# Fitting a minibinder to malonic semialdehyde reductase

A tryptophan, with its broad, flat ring, sits on a helix of malonic semialdehyde reductase from Micrococcaceae, with arginines and acidic residues nearby. This enzyme is our target, and the binder is an 81-residue miniprotein.

The target sequence: MTTIPADWARAAFSKVFIEARTPTAFLDEPVADAVLREIHDLTRFGPTAFNGQPLRVTYIRRGKRREALAAHLNDRNQDKTVNAPLTAILAMDTAWHEKLAAVFPHSPAVQERFKADRHARWQCGWDNAHLQAGYYLLAARAAGLAAGPMGGFARAGVDREFFPDGSKASFLVVNLGHPAPGAWREPRLPRLGYDEAVEVRE

The starting binder: MVKETQRQVNNLDILYLSVKDGDRVSEVRLAYDSETGRVIFVQIDVLDPDDPEDRKLKEEARKELRELFKERGITYSEDLL

This is the structural model for those sequences.
């Protein structure tokens, strides 16, 4: 029988799902490499089809590379990205199937299927990389960071500049850092109620 | 102006196009299967989809893609564009 853990566990889940928000501002404190390891150690245990784990995360520290990345974003996101403590590019590994021998060893036929069927490879990888992005954002919150995801950017431009070998297909850019006081000045936007988003059918 | 870059990753062809008008750019990411000649995935981006000039450039990128597909005998579903 699975039980809900002690009150501290409920507080931890509330912190990640209920209390945490997308920030408007970050403290200037840099994000330590140990925190990035913690985020990955949490993210990798989220379920994916065939344990395929197609998500790849590339961190871009402040500097010229960060400015180059920001130039690919919508105008309104450029300055905050240049100034963020840390920025991540989330991408699908375009050859994620090559790791199936290591992470899904009991069924070699699955790797052979995705070797042969490039359409299925892309679609499965794409869907599961986005699924992992959800895990990643929550893992960042669990590690004590605020995360600001952005979808408004020129993906081909980012890929050409940062992944010129074609190994990764970007889909999300995320600013990371410790939240600044007053980072959540606006009221939280409404969430759909249960009956608006959920149905149970026979 | 159209600039093209192509990469092959584990039998998957990835093609990048950029269509420029001054400082404005529309970027295209295309994945296609070179054995069947079929398009798998198309993403056409502009920096500001609400800007009329960027929307115009995005449509120009669509036209460039259709011409490229015709030139190379690449089959595609119009729904991808």
């Amino acid at each position: 029988m699975t039980t809900i853990p002690a009150d501290w566990a409920r507080a931890a889940f509330s912190k990640v799902f209920i209390e945490a928000r997308t920030p408007t501002a970050f403290l200037d404190e840099p994000v330590a490499d140990a925190v990035l390891r913690e985020i990955h150690d949490l993210t990798r245990f989220g379920p994916t089809a065939f344990n395929g784990q197609p998500l790849r995360v590339t961190y871009i520290r402040r500097g010229k590379r960060r400015e180059a990345l920001a130039a690919h974003l919508n105008d309104r996101n450029q300055d905050k990205t240049v100034n963020a403590p840390l920025t991540a590019i989330l991408a699908m590994d375009t050859a994620w199937h090559e790791k199936l021998a290591a992470v899904f060893p009991h069924s070699p036929a699955v790797q052979e299927r995705f070797k042969a069927d490039r359409h299925a490879r892309w679609q499965c990888g794409w869907d599961n990389a986005h699924l992992q992005a959800g895990y990643y954002l929550l893992a960042a919150r669990a590690a004590g960071l605020a995360a600001g995801p952005m979808g408004g950017f020129a993906r081909a431009g980012v890929d050409r500049e940062f992944f010129p070998d074609g190994s990764k297909a970007s889909f999300l850019v995320v600013n990371l850092g410790h939240p600044a006081p007053g980072a959540w000045r606006e009221p939280r936007l409404p969430r759909l109620g249960y009956d608006e988003a959920v149905e149970v059918r026979e | 102006m159209v600039k093209e870059t192509q990469r092959q990753v584990n039998n998957l062809d990835i093609l990048y196009l950029s269509v420029k008008d001054g400082d404005r750019v529309s970027e295209v990411r295309l994945a296609y299967d070179s054995e069947t000649g079929r398009v798998i995935f198309v993403q056409i981006d502009v920096l500001d989809p609400d800007d009329p000039e960027d929307r115009k450039l995005k449509e120009e990128a669509r036209k460039e893609l259709r011409e490229l597909f015709k030139e190379r005998g690449i089959t595609y579903s119009e729904d991808l564009l």

Every structure and binding outcome here is a prediction, with no experimental affinity data behind it. Each mutant is compared with the parent sequence, meaning the best design so far. Binder residues discussed below are all numbered under 50, and target residues over 70.

## The binder's sheet and first loop

Does R7E/I40L help the binder attach? These positions lie on strands 1 and 4, and the starting design has no reliable pose to show what they touch. No, it is predicted to attach less well. The mutant has no clear placement either, so contacts cannot explain the decline.

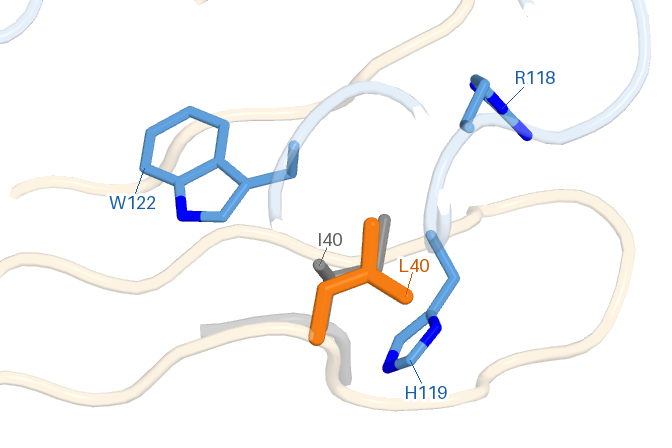
Binder replacement I40L near target R118, H119 and W122, with the old side chain gray, the new one orange and target residues blue. In every panel, a dashed line is a polar contact in that particular model; a bond that most other predictions lack is treated as absent in the text.

What does N10E do to computed binding strength? N10 lies in the loop after strand 1, with no known partners. Predicted strength decreases. The pose remains uncertain, leaving the cause open.

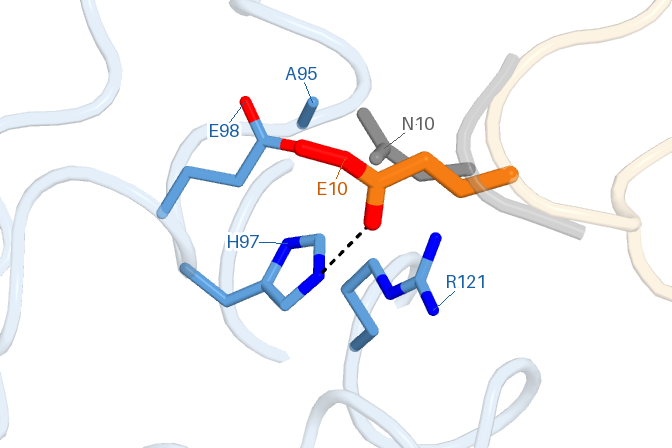
N10E with target A95, H97, E98 and R121.

Suppose N10E comes together with A31V, on strand 3. Is that an upgrade? Neither old residue has contacts we can trust. Yes, the model calls it an upgrade, and both replacements enter the parent sequence.

A credible pose appears. V31 packs against target W122. E10 rests on H97 and E98, despite sharing E98's charge, and forms a backbone hydrogen bond with R121. Since N10E alone does worse, valine makes the difference here, probably by giving the tryptophan ring more nonpolar surface than alanine can.

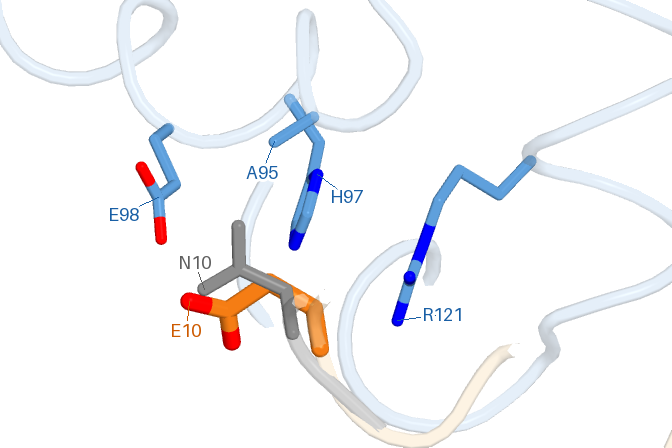
N10E in the double mutant, with target A95, H97, E98 and R121.

## Strand 4 and target R155

Does Q43T strengthen the binder's modelled hold? Q43 lies against target R155. No, computed binding gets weaker, and the pose becomes unreliable. Threonine may be too short to take over glutamine's contact.

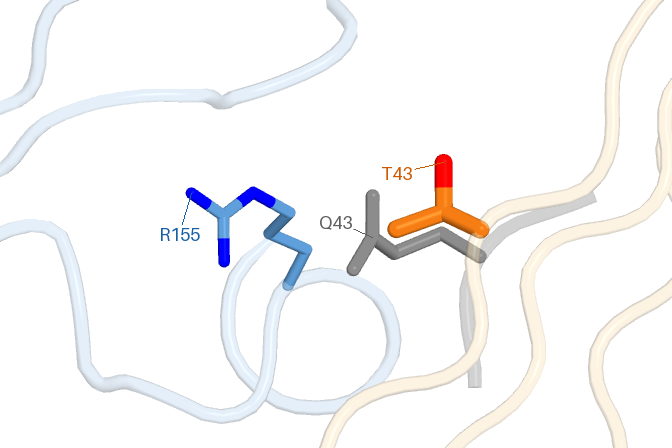
Q43T beside target R155.

Does F41I/D45L favour binding or disfavour it? F41 packs against target W122 and W126. D45 touches F153 and A154, forms a salt bridge with R155 and hydrogen-bonds to its backbone. The prediction strongly disfavours the pair, and no dependable pose remains. An aromatic contact and a charge pair disappear together, so either loss could be responsible.

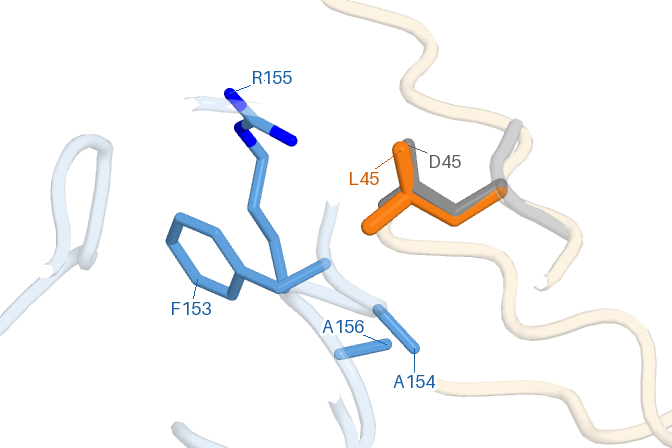
D45L laid onto the parent's pose, with target F153, A154, R155 and A156.

## Target R118 and the stretch from R155 to G166

Is the N11G mutant predicted to bind more tightly or more loosely than the parent sequence? N11, in the first loop, leans on target R118 and makes a backbone hydrogen bond with it. Far more tightly, by the prediction, and G11 is carried forward.

The glycine only grazes R118, and binder V9 loses its contact with target T94, so the contacts don't explain the gain. Glycine can adopt backbone angles that strain other residues, which may suit this turn.

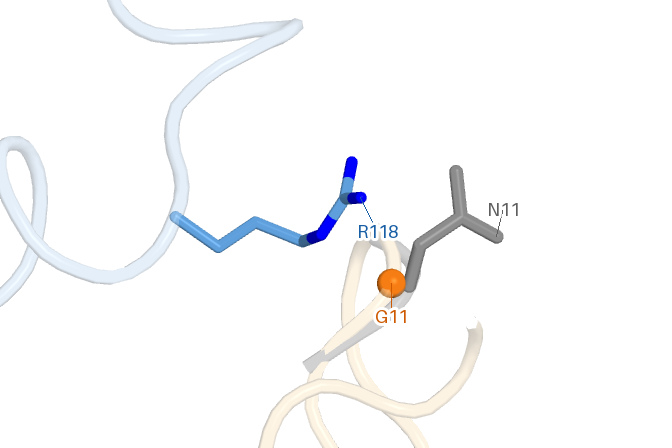
N11G beside target R118.

Is the binder predicted to attach better after G11A/Y16F? G11 just brushes target R118, while Y16, on strand 2, rests on A156 and D159. No, it is expected to attach far less well, and its placement becomes uncertain. Alanine may restrict the turn, or the tyrosine hydroxyl may be missed beside an aspartate.

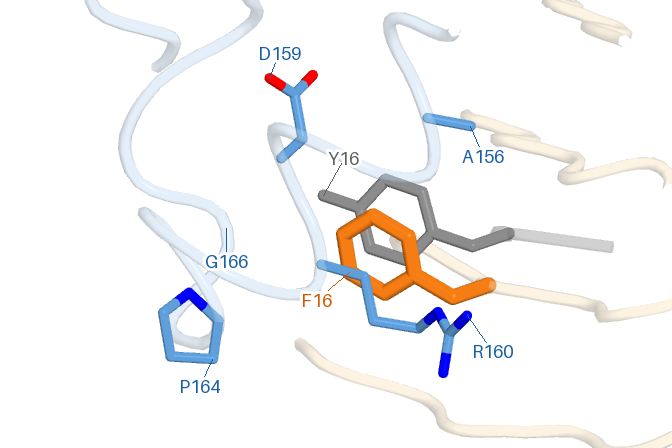
Y16F with target A156, D159, R160, P164 and G166.

How does R7I/L12V affect predicted binding strength? R7 lies along target P164, D165 and G166 and hydrogen-bonds to the P164 backbone. L12, on strand 2, touches R118 and W122. Modelled strength decreases. I7 keeps only D165 and G166, and V12 only R118. Both side chains are shorter, and either loss of reach could matter.

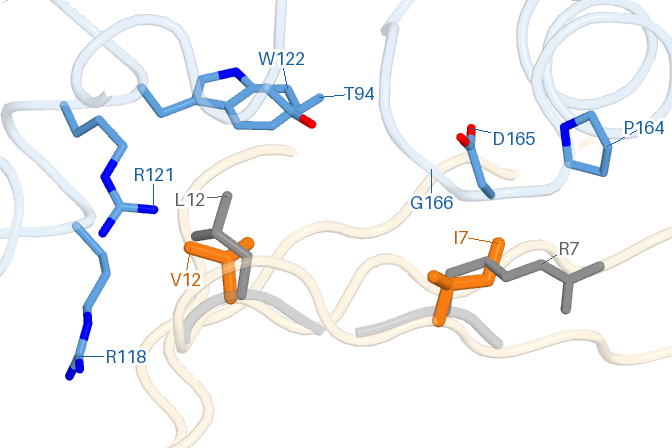
R7I/L12V with target R118, W122, P164, D165 and G166.

Would swapping in R7E/R29P be an upgrade? R7 holds the target's P164 loop. R29, on strand 3, forms a salt bridge with D159, hydrogen-bonds to the S170 backbone and packs against A169 and the like-charged R155. No, it is a large predicted downgrade, with no trustworthy pose. Proline cannot make arginine's bonds and tends to disrupt strands, while E7 would bring negative charge toward D165. Both may contribute.

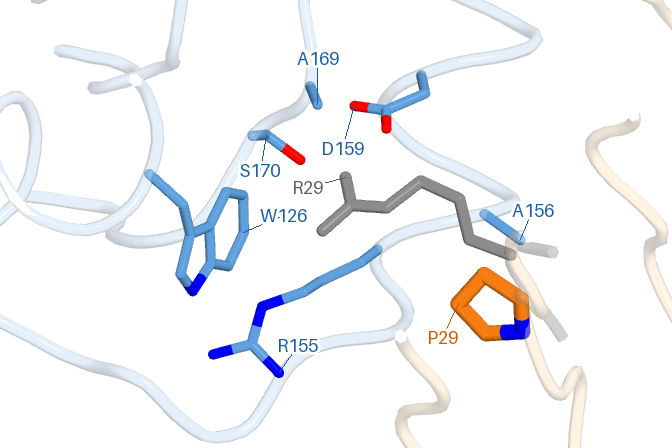
R29P with target W126, R155, D159, A169 and S170.

Does R7Y/R38Q firm up the modelled hold? R7 has its hydrogen bond to target P164, and R38, in a loop, lies against H119. No, predicted binding weakens.

Y7 still covers P164 through G166 but lacks the hydrogen bond, and Q38 hardly reaches H119. Binder T5 gains a hydrogen bond to target R160, V9 regains T94, and K3 approaches R160's like charge. Meanwhile Q43 leaves R155, and D45 loses A154 and its bond to the R155 backbone. The binder seems to shift at strand 4's expense.

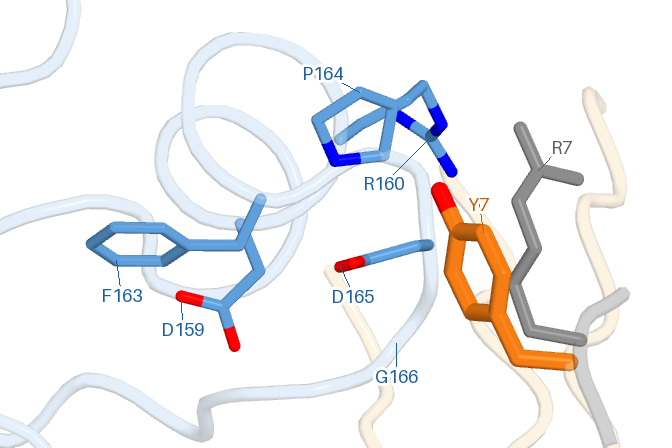
R7Y with target R160, P164, D165 and G166.

## Around target H97 and E98

Is binding favoured or disfavoured by E10L/Q43R? E10 touches target H97 and E98 and makes a backbone hydrogen bond with R121, while Q43 touches R155. It is heavily disfavoured in the model, which finds no convincing pose. R43 would put positive charge beside R155, a plausible cost, though the leucine may share the blame.

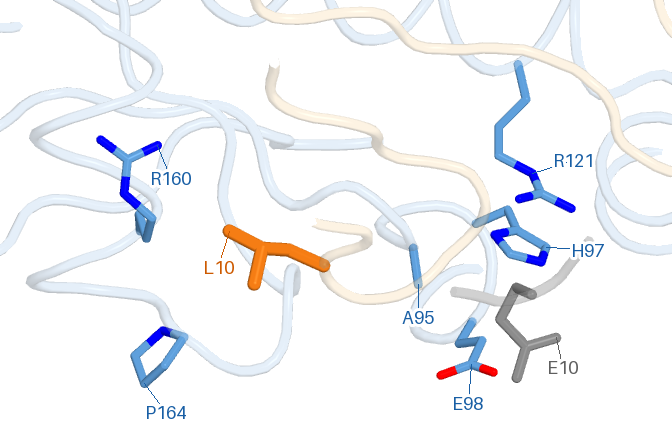
E10L laid onto the parent's pose, with target A95, H97, E98 and R121.

Is computed binding tighter or looser with E10G/V28A? E10 packs against target H97 and E98, and V28, on strand 3, skims A156. Much looser, according to the prediction.

G10 makes backbone hydrogen bonds with R118 and R121 but gives up H97 and E98. A28 still skims A156, and binder E27 trades contact with A154 for a hydrogen bond to the G157 backbone. The lost packing may outweigh relief from E98's charge, or alanine may support the strand less well than valine.

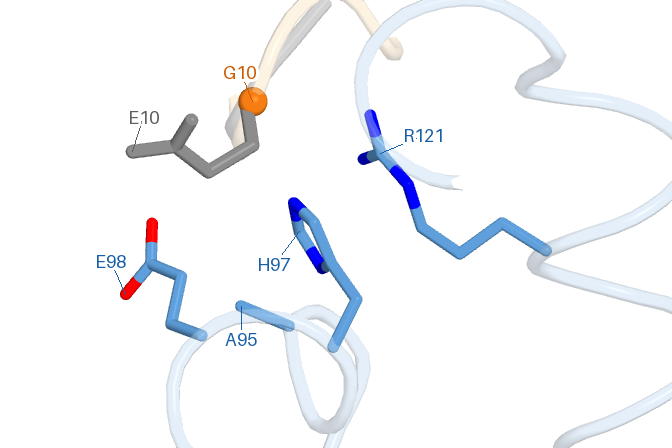
E10G with target A95, H97, E98 and R121.

## Strands 3 and 4 and their neighbouring loops

Is V42I expected to make the binder attach better? V42, on strand 4, has no consistent contact with the target. No, predicted attachment is about as before, and the parent sequence stays. I42 has no lasting contact either, which probably explains the indifference, although binder E35 now touches target R118.

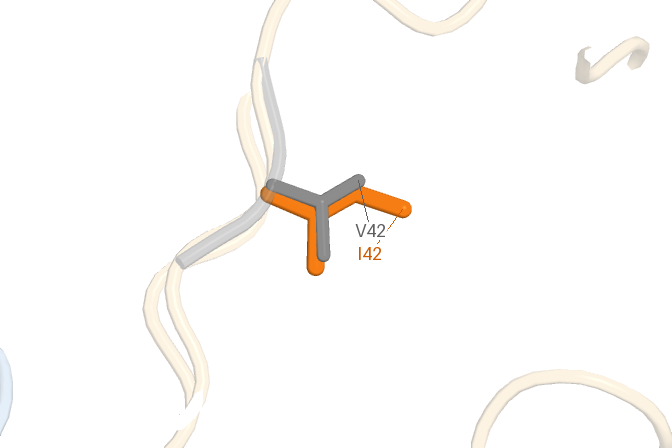
V42I, with no target residue near enough to draw.

What is the impact of D33K/L47F on predicted binding strength? D33, on strand 3, packs against target R118 and forms a salt bridge with it. L47, in the loop after strand 4, touches H72. Computed strength falls sharply, and the pose is no longer reliable. Lysine would turn attraction to R118 into repulsion, but the bulkier F47 may also play a part.

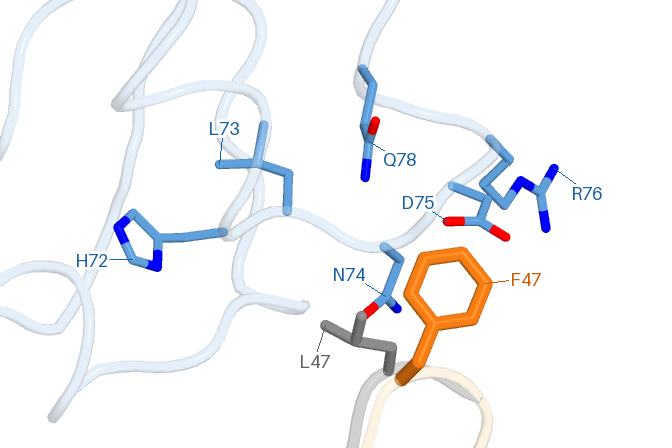
L47F laid onto the parent's pose, with target H72, N74, D75 and Q78.

Would Y16L/D45W count as an upgrade? Y16 rests on target A156 and D159, while D45 touches F153 and A154 and bonds to R155. No, it is a predicted downgrade. L16 keeps both partners and adds R160. W45 keeps F153 and A154 but loses the salt bridge and hydrogen bond, and Q43 also leaves R155. Letting go of that arginine is a likely cost.

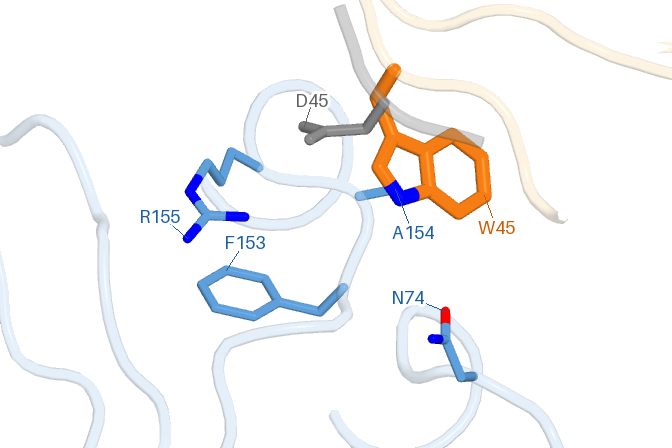
D45W with target N74, F153, A154 and R155.

Does D33F strengthen the computed grip? D33 is a salt-bridge partner of target R118. No, modelled binding gets much weaker, with no secure pose. This replacement comes alone, so position 33 clearly matters. Together with the lysine mutant, it suggests that R118 wants a small, acidic neighbour.

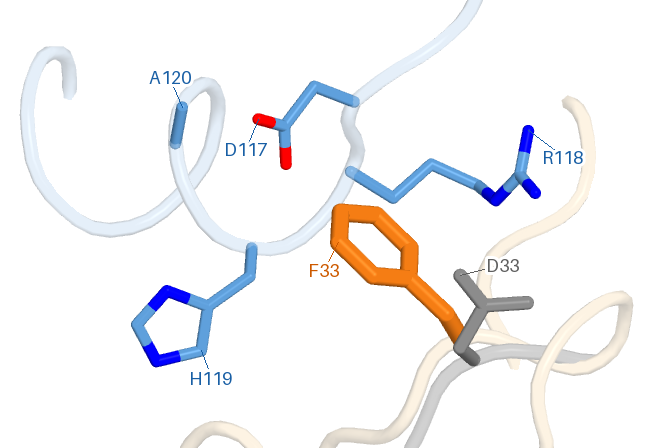
D33F laid onto the parent's pose, with target D117, R118, H119 and A120.

Does V25R/D48K work for binding or against it? Neither V25, on strand 3, nor D48, in a loop, keeps in touch with the target. The prediction favours it, and both replacements join the parent sequence.

R25 hydrogen-bonds to target H72 and the A71 backbone, while K48 packs against D75. The longer side chains appear to extend the interface, and lysine should suit an acidic neighbour better than aspartate does. Their separate contributions are unknown.

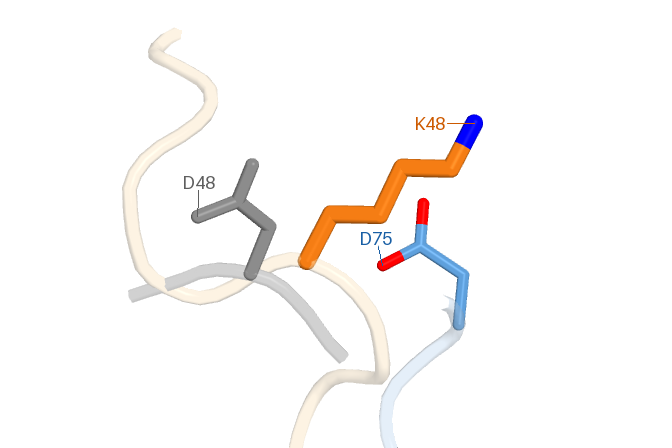
D48K beside target D75.

Is V28A/R29M predicted to bind more tightly or more loosely than this new parent? V28 grazes target A156. R29 packs against R155, A156 and A169 and bonds to D159 and the S170 backbone. More loosely, the model says.

A28 still grazes A156, M29 touches W122 and A156, and binder E10 picks up A95. The new packing probably fails to repay arginine's salt bridge and hydrogen bond, though V28A also appears in an earlier weakened mutant and may contribute.

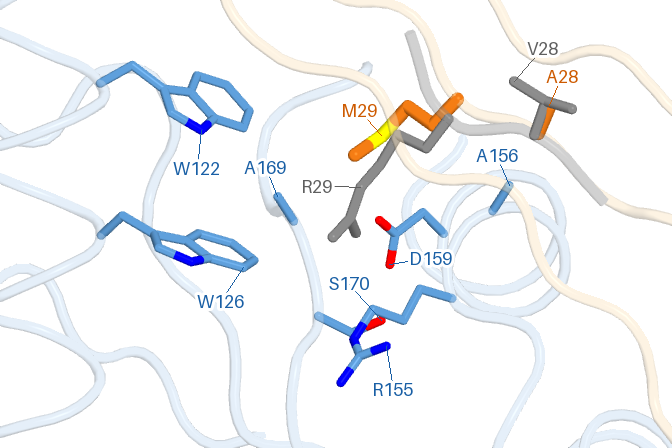
V28A/R29M with target W122, R155, A156, D159 and S170.

## What this target wants

The best design overall carries N10E/N11G/V25R/A31V/D48K. It has a confidently modelled interface and is predicted to bind far better than the start.

Its sequence: MVKETQRQVEGLDILYLSVKDGDRRSEVRLVYDSETGRVIFVQIDVLKPDDPEDRKLKEEARKELRELFKERGITYSEDLL

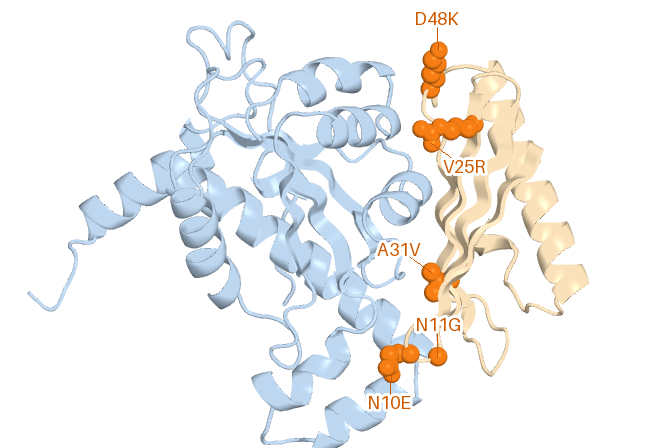
The final complex, with the target pale blue, the binder pale orange and side chains that differ from the start as orange spheres.

The predictions favour a nonpolar centre over target W122, made from binder L12, V31, I40 and F41, with F41 also reaching W126. Valine at 31 has the most direct support.

Around it, they favour complementary charges and hydrogen bonds. Binder D33 and E35 pair with target R118, D45 with R155, E27 with R160, and R29 with D159. Q43 lies against R155, Y16 against A156 and D159, and R7 bonds to the P164 backbone. At the edge, the long, basic R25 and K48 reach A71, H72 and D75. The first loop does best with glycine at 11 and, once V31 is present, glutamate at 10.

The predictions argue against trading these charged residues for hydrophobic ones, placing positive charge against R118 or R155, shortening Q43 or putting proline in strand 3. Much of that evidence comes from paired replacements, so it is firmest for D33 and Q43, each also tested alone.